Designing a minibinder against a Toprim domain-containing protein

The target is a Toprim domain-containing protein from Pseudomonadota.

Target sequence: MCHLLKNDKLVQANIGGRKRGCFHIIGDLSDKILICEGFATGASLHEDSGQRVVIAFDAGNLLPVAKNIRDLSPESEIIICGDNDLSGVGQTKAREAALSIGGKILIPPIPGQDWNDVLKGENHNA

Starting binder: PLLLFMVDDDGRLIATLLAPPPEPDPDAPDGALRYPMRFDFVDGTVVDVIARPDPNDPNQATLRLRGEDFDPDDDPDLFETILSGVQAVIDANR

Predicted complex (target, then binder):
């Protein structure tokens, strides 16, 4: 009985659940590697620092992504640039990732900020 | 186009994902977008996906999945990776 067919399926799915880690890379090899959550934050970090930036897209992805980057770069300085969100989840996940890989952590000084806010100076407008 | 790297919980690479820009969905009455993308799994499996977010539920999408010797019902880890990639592509294009 043959069932070697091209699979062409239409599926309704929940895309908002907890998932696999993923990342995007901006920039060439550099002395430091910055890992952040948001895409806009990553673009700002790269523009400001010139360092390679890894965008993990979600706080829950920071740990598996950081593990991948450390495996590829055993000797590099890796800095987890986390959000200072009001829930505290961004800080907690960033700290967990940094500790796991022997990396460093940077968190914006003002609650509610991400590094895009700090680098653009937007919290100074009030 | 967007290039993503998909990893497992140990940080090992399991797939790469290439996504061109989203495009108007010709089958949608509201001018909604559809999100084409291609997964290249490290085991050699290739799956092409077109994602259509549900206009009434941001956590739901209709996915068209195409591949040879690929069945999402028989490979739940592969399907989970696809769902994660779809979410990431949509989020990156907001």
């Amino acid at each position: 009985m043959c069932h070697l067919l091209k699979n062409d399926k239409l599926v309704q799915a929940n895309i908002g659940g907890r998932k696999r880690g993923c990342f995007h890379i901006i920039g060439d090899l550099s002395d430091k590697i910055l890992i952040c959550e948001g895409f806009a934050t990553g673009a700002s970090l790269h523009e400001d620092s010139g360092q390679r930036v890894v965008i993990a897209f979600d706080a829950g992805n920071l740990l598996p992504v950081a593990k991948n980057i450390r495996d590829l770069s055993p000797e590099s300085e890796i800095i987890i640039c986390g959000d200072n969100d009001l829930s505290g989840v961004g800080q907690t996940k960033a700290r967990e990732a940094a500790l796991s890989i022997g990396g460093k952590i940077l968190i914006p000084p003002i609650p509610g900020q991400d590094w895009n806010d700090v680098l653009k100076g937007e919290n100074h407008n009030a | 186009p967007l290039l993503l790297f998909m990893v497992d919980d140990d940080g090992r690479l399991i797939a790469t994902l290439l996504a061109p820009p989203p495009e108007p969905d010709p089958d949608a009455p509201d001018g909604a977008l559809r999100y084409p993308m291609r997964f290249d799994f490290v085991d050699g499996t290739v799956v092409d996906v077109i994602a259509r977010p549900d206009p009434n539920d941001p956590n739901q999408a209709t996915l068209r999945l195409r591949g040879e010797d690929f069945d999402p019902d028989d490979d739940p880890d592969l399907f989970e990776t696809i769902l994660s990639g779809v979410q990431a592509v949509i989020d990156a294009n907001r």

Every structure and outcome here is a computed prediction, not a lab measurement.

1. Q: In a binder loop, Pro58 grazes target Ile15, while Asn59 pairs backbones with Ile15 and touches neighbouring Gly16. What do Pro58Phe and Asn59Leu do to predicted binding? A: They impair it greatly, so both are dropped. The binder shifts, losing that pairing and the one between its Ala61 and target Ala13. Proline and asparagine often shape turns, so the loop may no longer line up the adjoining strand.

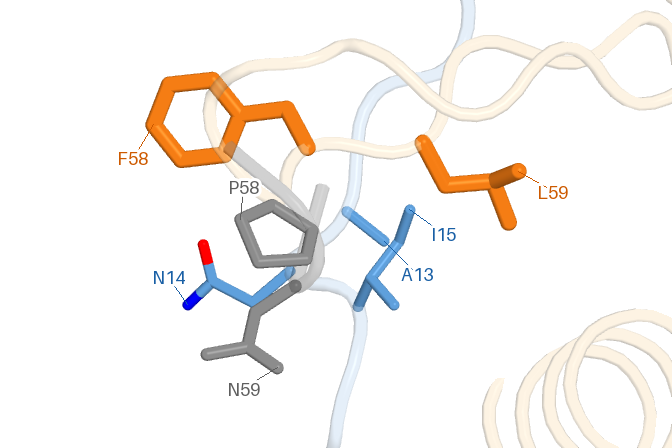
Asn59Leu and Pro58Phe near target Ala13, Asn14 and Ile15, with the old binder laid onto the new pose, old side chains gray, new ones orange and target residues blue. Throughout, dashed lines are the polar contacts of just the one model drawn; the description keeps to bonds found in a majority of the models.

2. Q: On the binder's first strand, Leu4 touches target His24 and Phe57, and Phe5 lies against target Phe23 and Ile25. Is predicted binding better after Leu4Ala and Phe5Ala, or not? A: No, it is far worse, and neither stays. The binder can no longer be placed reliably, probably because two methyl groups cannot cover this largely hydrophobic patch.

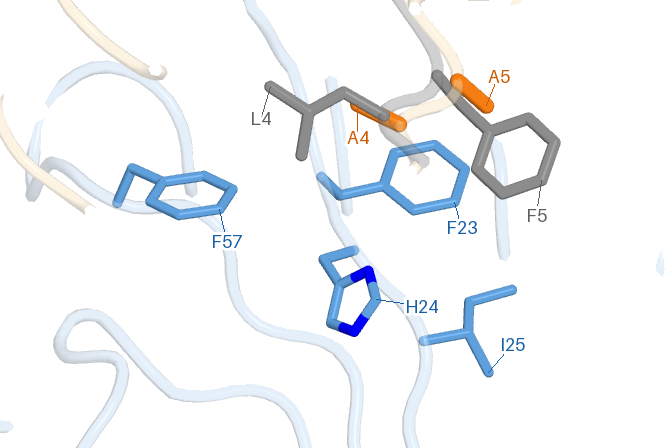
Leu4Ala and Phe5Ala, laid onto the earlier pose, with target Phe23, His24, Ile25 and Phe57.

3. Q: In the binder's loops, Asp8 skims target Arg20 and Pro64, and Asp71 forms a salt bridge with target Lys9. With Asp8Lys and Asp71Trp, does modelled binding match, exceed or fall short of the best design so far? A: It falls far short, and the pair is discarded. Tryptophan touches target Asn7 and Lys9 but cannot form the bridge. Making the binder more positive near basic target residues may be the cost.

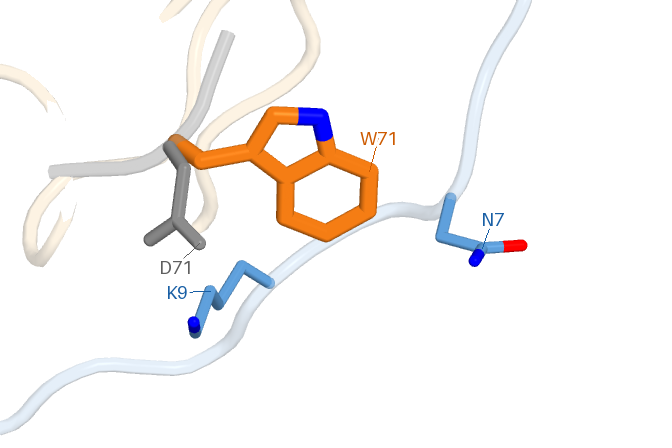
Asp71Trp beside target Asn7 and Lys9.

4. Q: On the binder's helix, Glu80 brushes target Arg18 and Arg20, and Gln87 hydrogen-bonds to the backbone of target Ile15. How do Glu80Tyr and Gln87Phe affect predicted binding? A: Hardly at all, so they are not kept. Tyrosine hydrogen-bonds to target Arg18 and lies along Lys19 and Arg20, while phenylalanine meets target Ile15, Gly16 and Lys19. These gains may only offset losses such as glutamine's hydrogen bond.

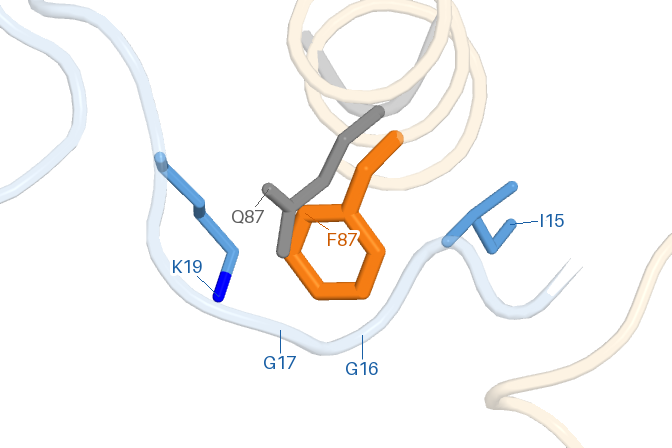
Gln87Phe with target Ile15, Gly16, Gly17 and Lys19.

5. Q: Binder strand residues Phe5 and Ala61 pair backbones with target Phe23 and Ala13, respectively. Is computed binding better after Phe5Ile and Ala61Trp? A: No, it is much worse, and both are dropped. The pairings survive, but isoleucine misses target Ile25, and tryptophan gains no new partner while binder Asn59 and Gln60 lose contacts. One side chain may be too short, the other too bulky, or both.

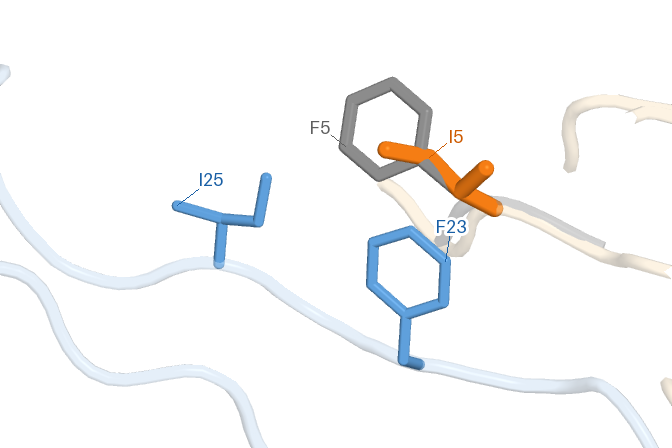
Phe5Ile beside target Phe23 and Ile25.

6. Q: The binder's loop residue Pro58 and helix residue Leu83 both graze target Ile15, and the leucine also skims target Ala13 and Asn14. Does Pro58Val with Leu83Phe retain, exceed or fall short of current predicted binding? A: It roughly retains it, and is not adopted. Phenylalanine settles against target Val11 and Ala13, so there seems to be room for a ring but little reward.

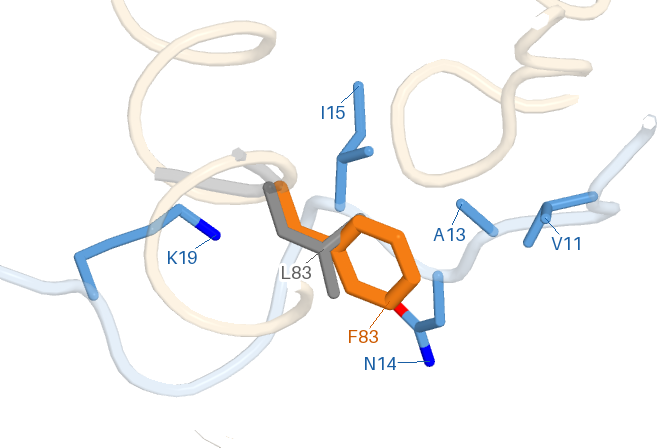
Leu83Phe with target Val11, Ala13, Asn14, Ile15 and Lys19.

7. Q: On the binder's helix, Ser84 touches target Lys19 and hydrogen-bonds to Arg20's backbone, while Ala88 just reaches target Cys22 and Phe57. What do Ser84Tyr and Ala88Met do to modelled binding? A: They impair it and are set aside. Methionine fits against Cys22 and Phe57, and tyrosine adds a hydrogen bond to target Asn61. However, binder Leu2, Leu4 and Met6 lose contacts, suggesting that the bulkier helix crowds the first strand.

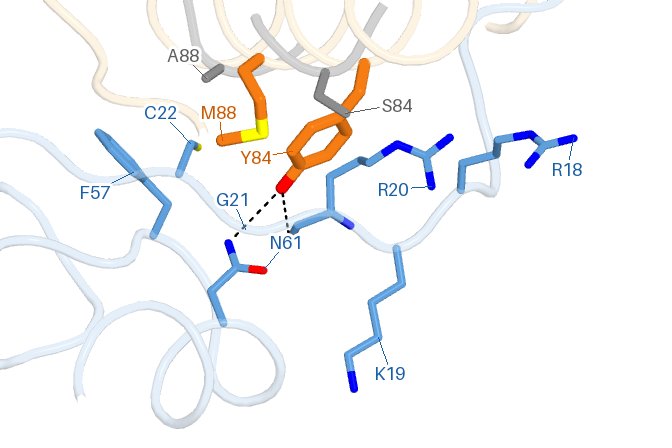
Ser84Tyr and Ala88Met with target Lys19, Arg20, Cys22, Phe57 and Asn61.

8. Q: Binder Leu4 rests against target His24 and Phe57, and binder loop residue Asp9 lightly touches target Arg18, Arg20, Pro64 and Lys67. Is binding expected to be better after Leu4Phe and Asp9Tyr? A: No, worse, so neither stays. Phenylalanine trades target His24 for Cys22, and tyrosine makes only glancing contact. The ring may fit less well, or the basic surroundings may favor aspartate.

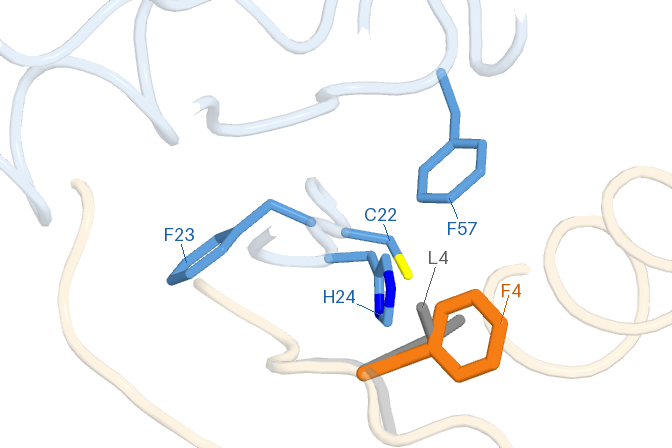
Leu4Phe with target Cys22, Phe23, His24 and Phe57.

9. Q: Leu4Glu replaces the same binder leucine, and Arg12His changes a loop residue that grazes target Asn68. Does predicted binding match, exceed or fall short of the best design so far? A: It falls far short, and both go. Glutamate keeps only target Phe57, and binder Arg64 loses its salt bridge to target Asp8. A charge in a hydrophobic patch is a plausible cause.

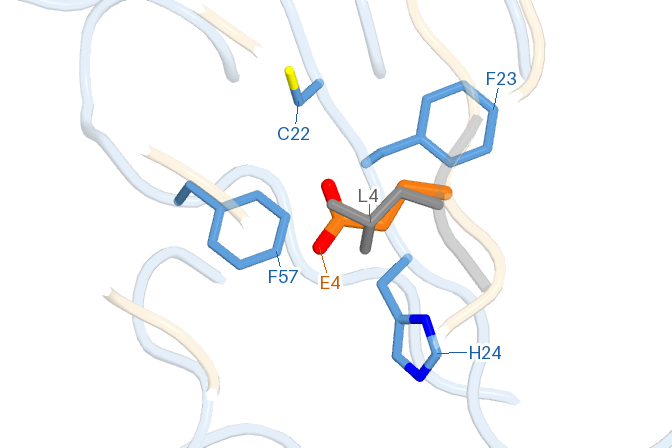
Leu4Glu with target Cys22, Phe23, His24 and Phe57.

10. Q: Binder strand residue Leu63 pairs backbones with target Val11, and the helix's Leu83 skims target Ala13 through Ile15. How do Leu63Arg and Leu83Ile affect computed binding? A: They impair it severely and are discarded. No dependable arrangement emerges, leaving no contacts to interpret, though arginine probably suits the nonpolar surface at target Val11 and Ala13 poorly.

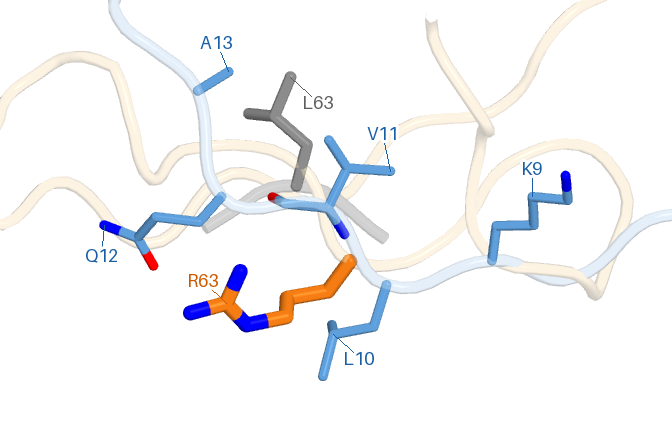
Leu63Arg, laid onto the earlier pose, with target Lys9 through Ala13.

11. Q: On the binder's first strand, Leu3 hydrogen-bonds through its backbone to target His24, while binder loop residue Ala32 has no lasting target contact. Is predicted binding better after Leu3Gln and Ala32Gly, or not? A: Better, yes, and both carry forward. Glutamine keeps the backbone bond, and binder Asp91 now touches target Lys19. The contacts at the replaced positions do not explain the gain.

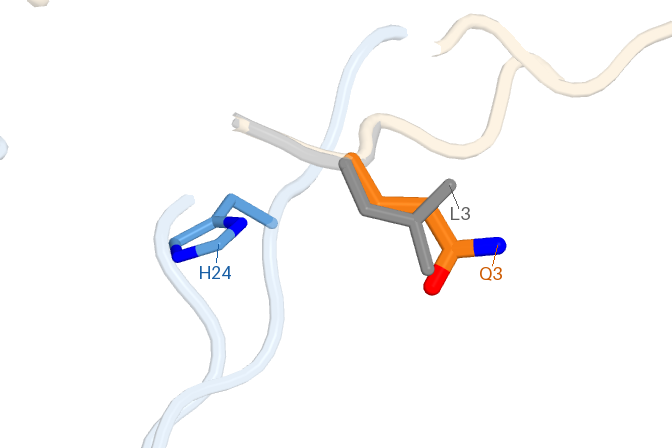
Leu3Gln beside target His24.

12. Q: Binder Leu4 contacts target His24 and Phe57, and binder Asp71 pairs its charge with target Lys9. With Leu4Trp and Asp71Thr, does modelled binding match, exceed or fall short of the best design so far? A: It falls far short, so neither is kept. Tryptophan swaps target His24 for Cys22, the salt bridge disappears, and binder Gly67 and Phe70 lose their hydrogen bonds to target Asn7. Either added bulk or lost charge could be responsible.

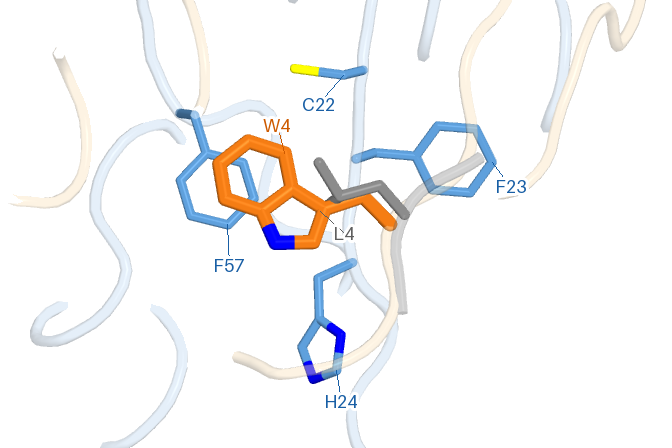
Leu4Trp with target Cys22, Phe23, His24 and Phe57.

13. Q: On the binder's helix, Val86 now grazes target Ile15, and Ala88 sits against target Lys19, Cys22 and Phe57. What do Val86Ile and Ala88Met do to predicted binding? A: They weaken it sharply and are dropped. Isoleucine meets Ile15 more fully and methionine keeps alanine's partners, but binder Val7 loses its backbone pairing with target Gly21. As in round 7, a larger helix face may disturb the first strand.

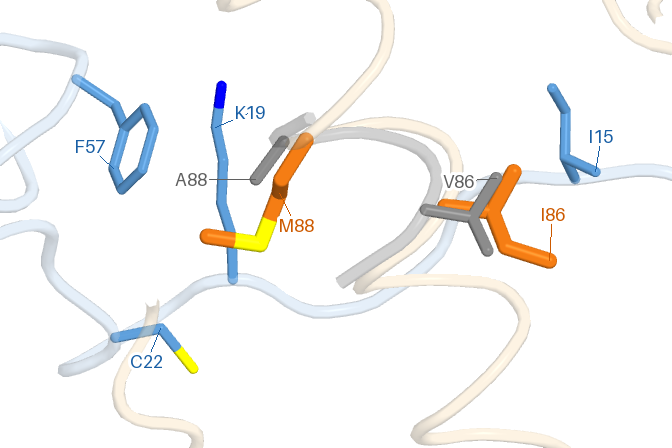
Val86Ile and Ala88Met with target Ile15, Lys19, Cys22 and Phe57.

14. Q: Binder loop residue Pro58 brushes target Ile15, while binder Leu63 pairs with target Val11 and touches Ala13. Is computed binding better after Pro58Tyr and Leu63Tyr? A: No, it is far worse, and both go. Binder Tyr63 keeps leucine's contacts, but Tyr58 finds no stable partner and Asn59 lets go of target Ile15 and Gly16. Either ring might pull this loop away.

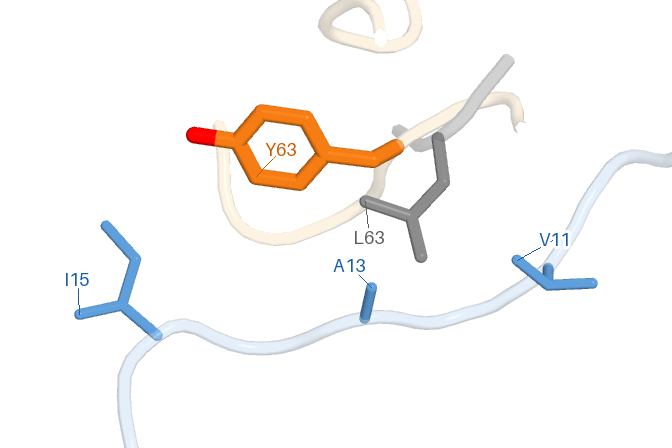
Leu63Tyr with target Val11, Ala13 and Ile15.

15. Q: On the binder's helix, Ser84 hydrogen-bonds to the backbone of target Arg18 and Arg20, and Ala88 touches target Lys19, Cys22 and Phe57. Does Ser84Asn with Ala88Val retain, exceed or fall short of current predicted binding? A: It exceeds it, and both join the best design so far. Asparagine keeps the Arg20 bond and valine keeps alanine's partners, although some contacts lapse, including binder Leu4's with target His24. Valine may fill the space without methionine's crowding, but its effect cannot be separated from asparagine's.

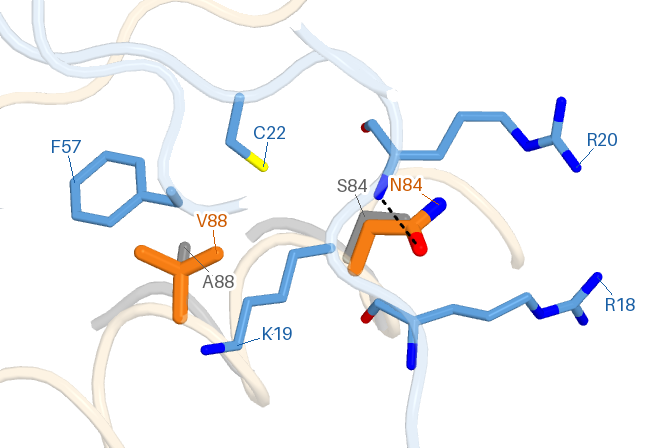
Ser84Asn and Ala88Val with target Arg18, Lys19, Arg20, Cys22 and Phe57.

16. Q: Binder strand residue Leu65 pairs backbones with target Lys9 and leans on Val11, while the helix's Ile90 skims target Ile15. How do Leu65Val and Ile90Met affect modelled binding? A: They impair it and are not kept. Methionine makes fuller contact with Ile15, while valine holds the pairing but loses Val11. Leucine's extra reach probably matters.

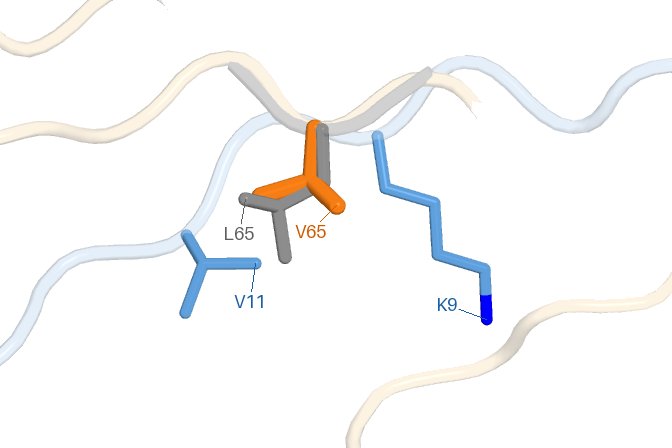
Leu65Val beside target Lys9 and Val11.

17. Q: Binder strand residue Arg64 forms a salt bridge with target Asp8, and the helix's Leu83 grazes target Ala13 through Ile15. Is predicted binding better after Arg64Ser and Leu83Asp? A: No, it is much worse, and neither stays. The bridge vanishes, and binder Gln60 and Thr62 lose contacts. The missing charge pair and an aspartate near nonpolar surface could both contribute.

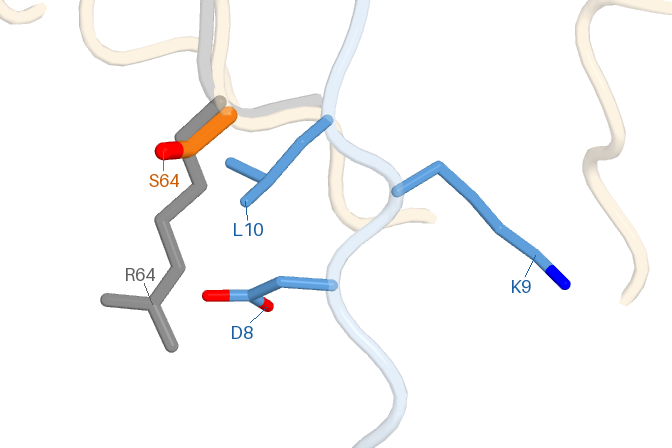
Arg64Ser with target Asp8, Lys9 and Leu10.

The best design overall comes from round 15. It carries Leu3Gln, Ala32Gly, Ser84Asn and Ala88Val, has a confidently modelled interface, and is predicted to bind far better than the start.

Final binder: PLQLFMVDDDGRLIATLLAPPPEPDPDAPDGGLRYPMRFDFVDGTVVDVIARPDPNDPNQATLRLRGEDFDPDDDPDLFETILNGVQVVIDANR

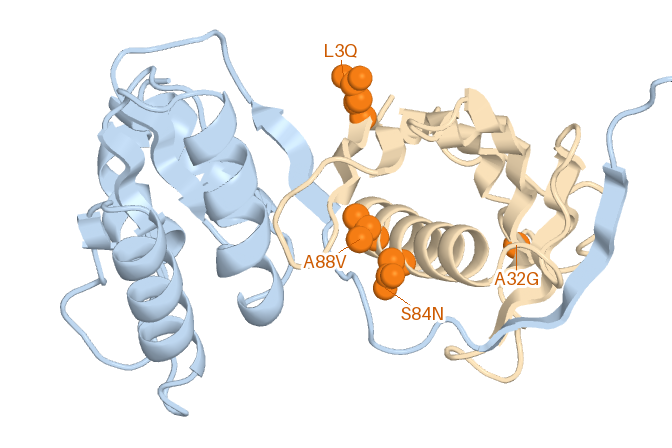
The final complex, with the target pale blue, the binder pale orange and side chains that differ from the start as orange spheres.

The predictions favor a binder that pairs backbones with two stretches of the target. Binder Phe5 and Val7 pair with target Phe23 and Gly21, while binder Asn59, Ala61, Leu63, Leu65 and Gly67 run along target Gly16 to Asn7. Because replacements always come in pairs, individual side-chain preferences are inferences. On the binder, they point to leucine at 4, 63 and 65, an aromatic ring at 5, a small residue at 61, and a positive charge at 64 facing target Asp8.

On the binder's helix, the predictions favor a compact polar residue at 84 to bond with the backbone of target Arg20, and a compact hydrophobic one at 88 against target Cys22 and Phe57. They disfavor charges at binder positions 4, 63 and 83, rings at 4, methionine at 88, and losing Asn59 or Asp71. Above all, they disfavor bulk that adds local contacts at the expense of either paired strand.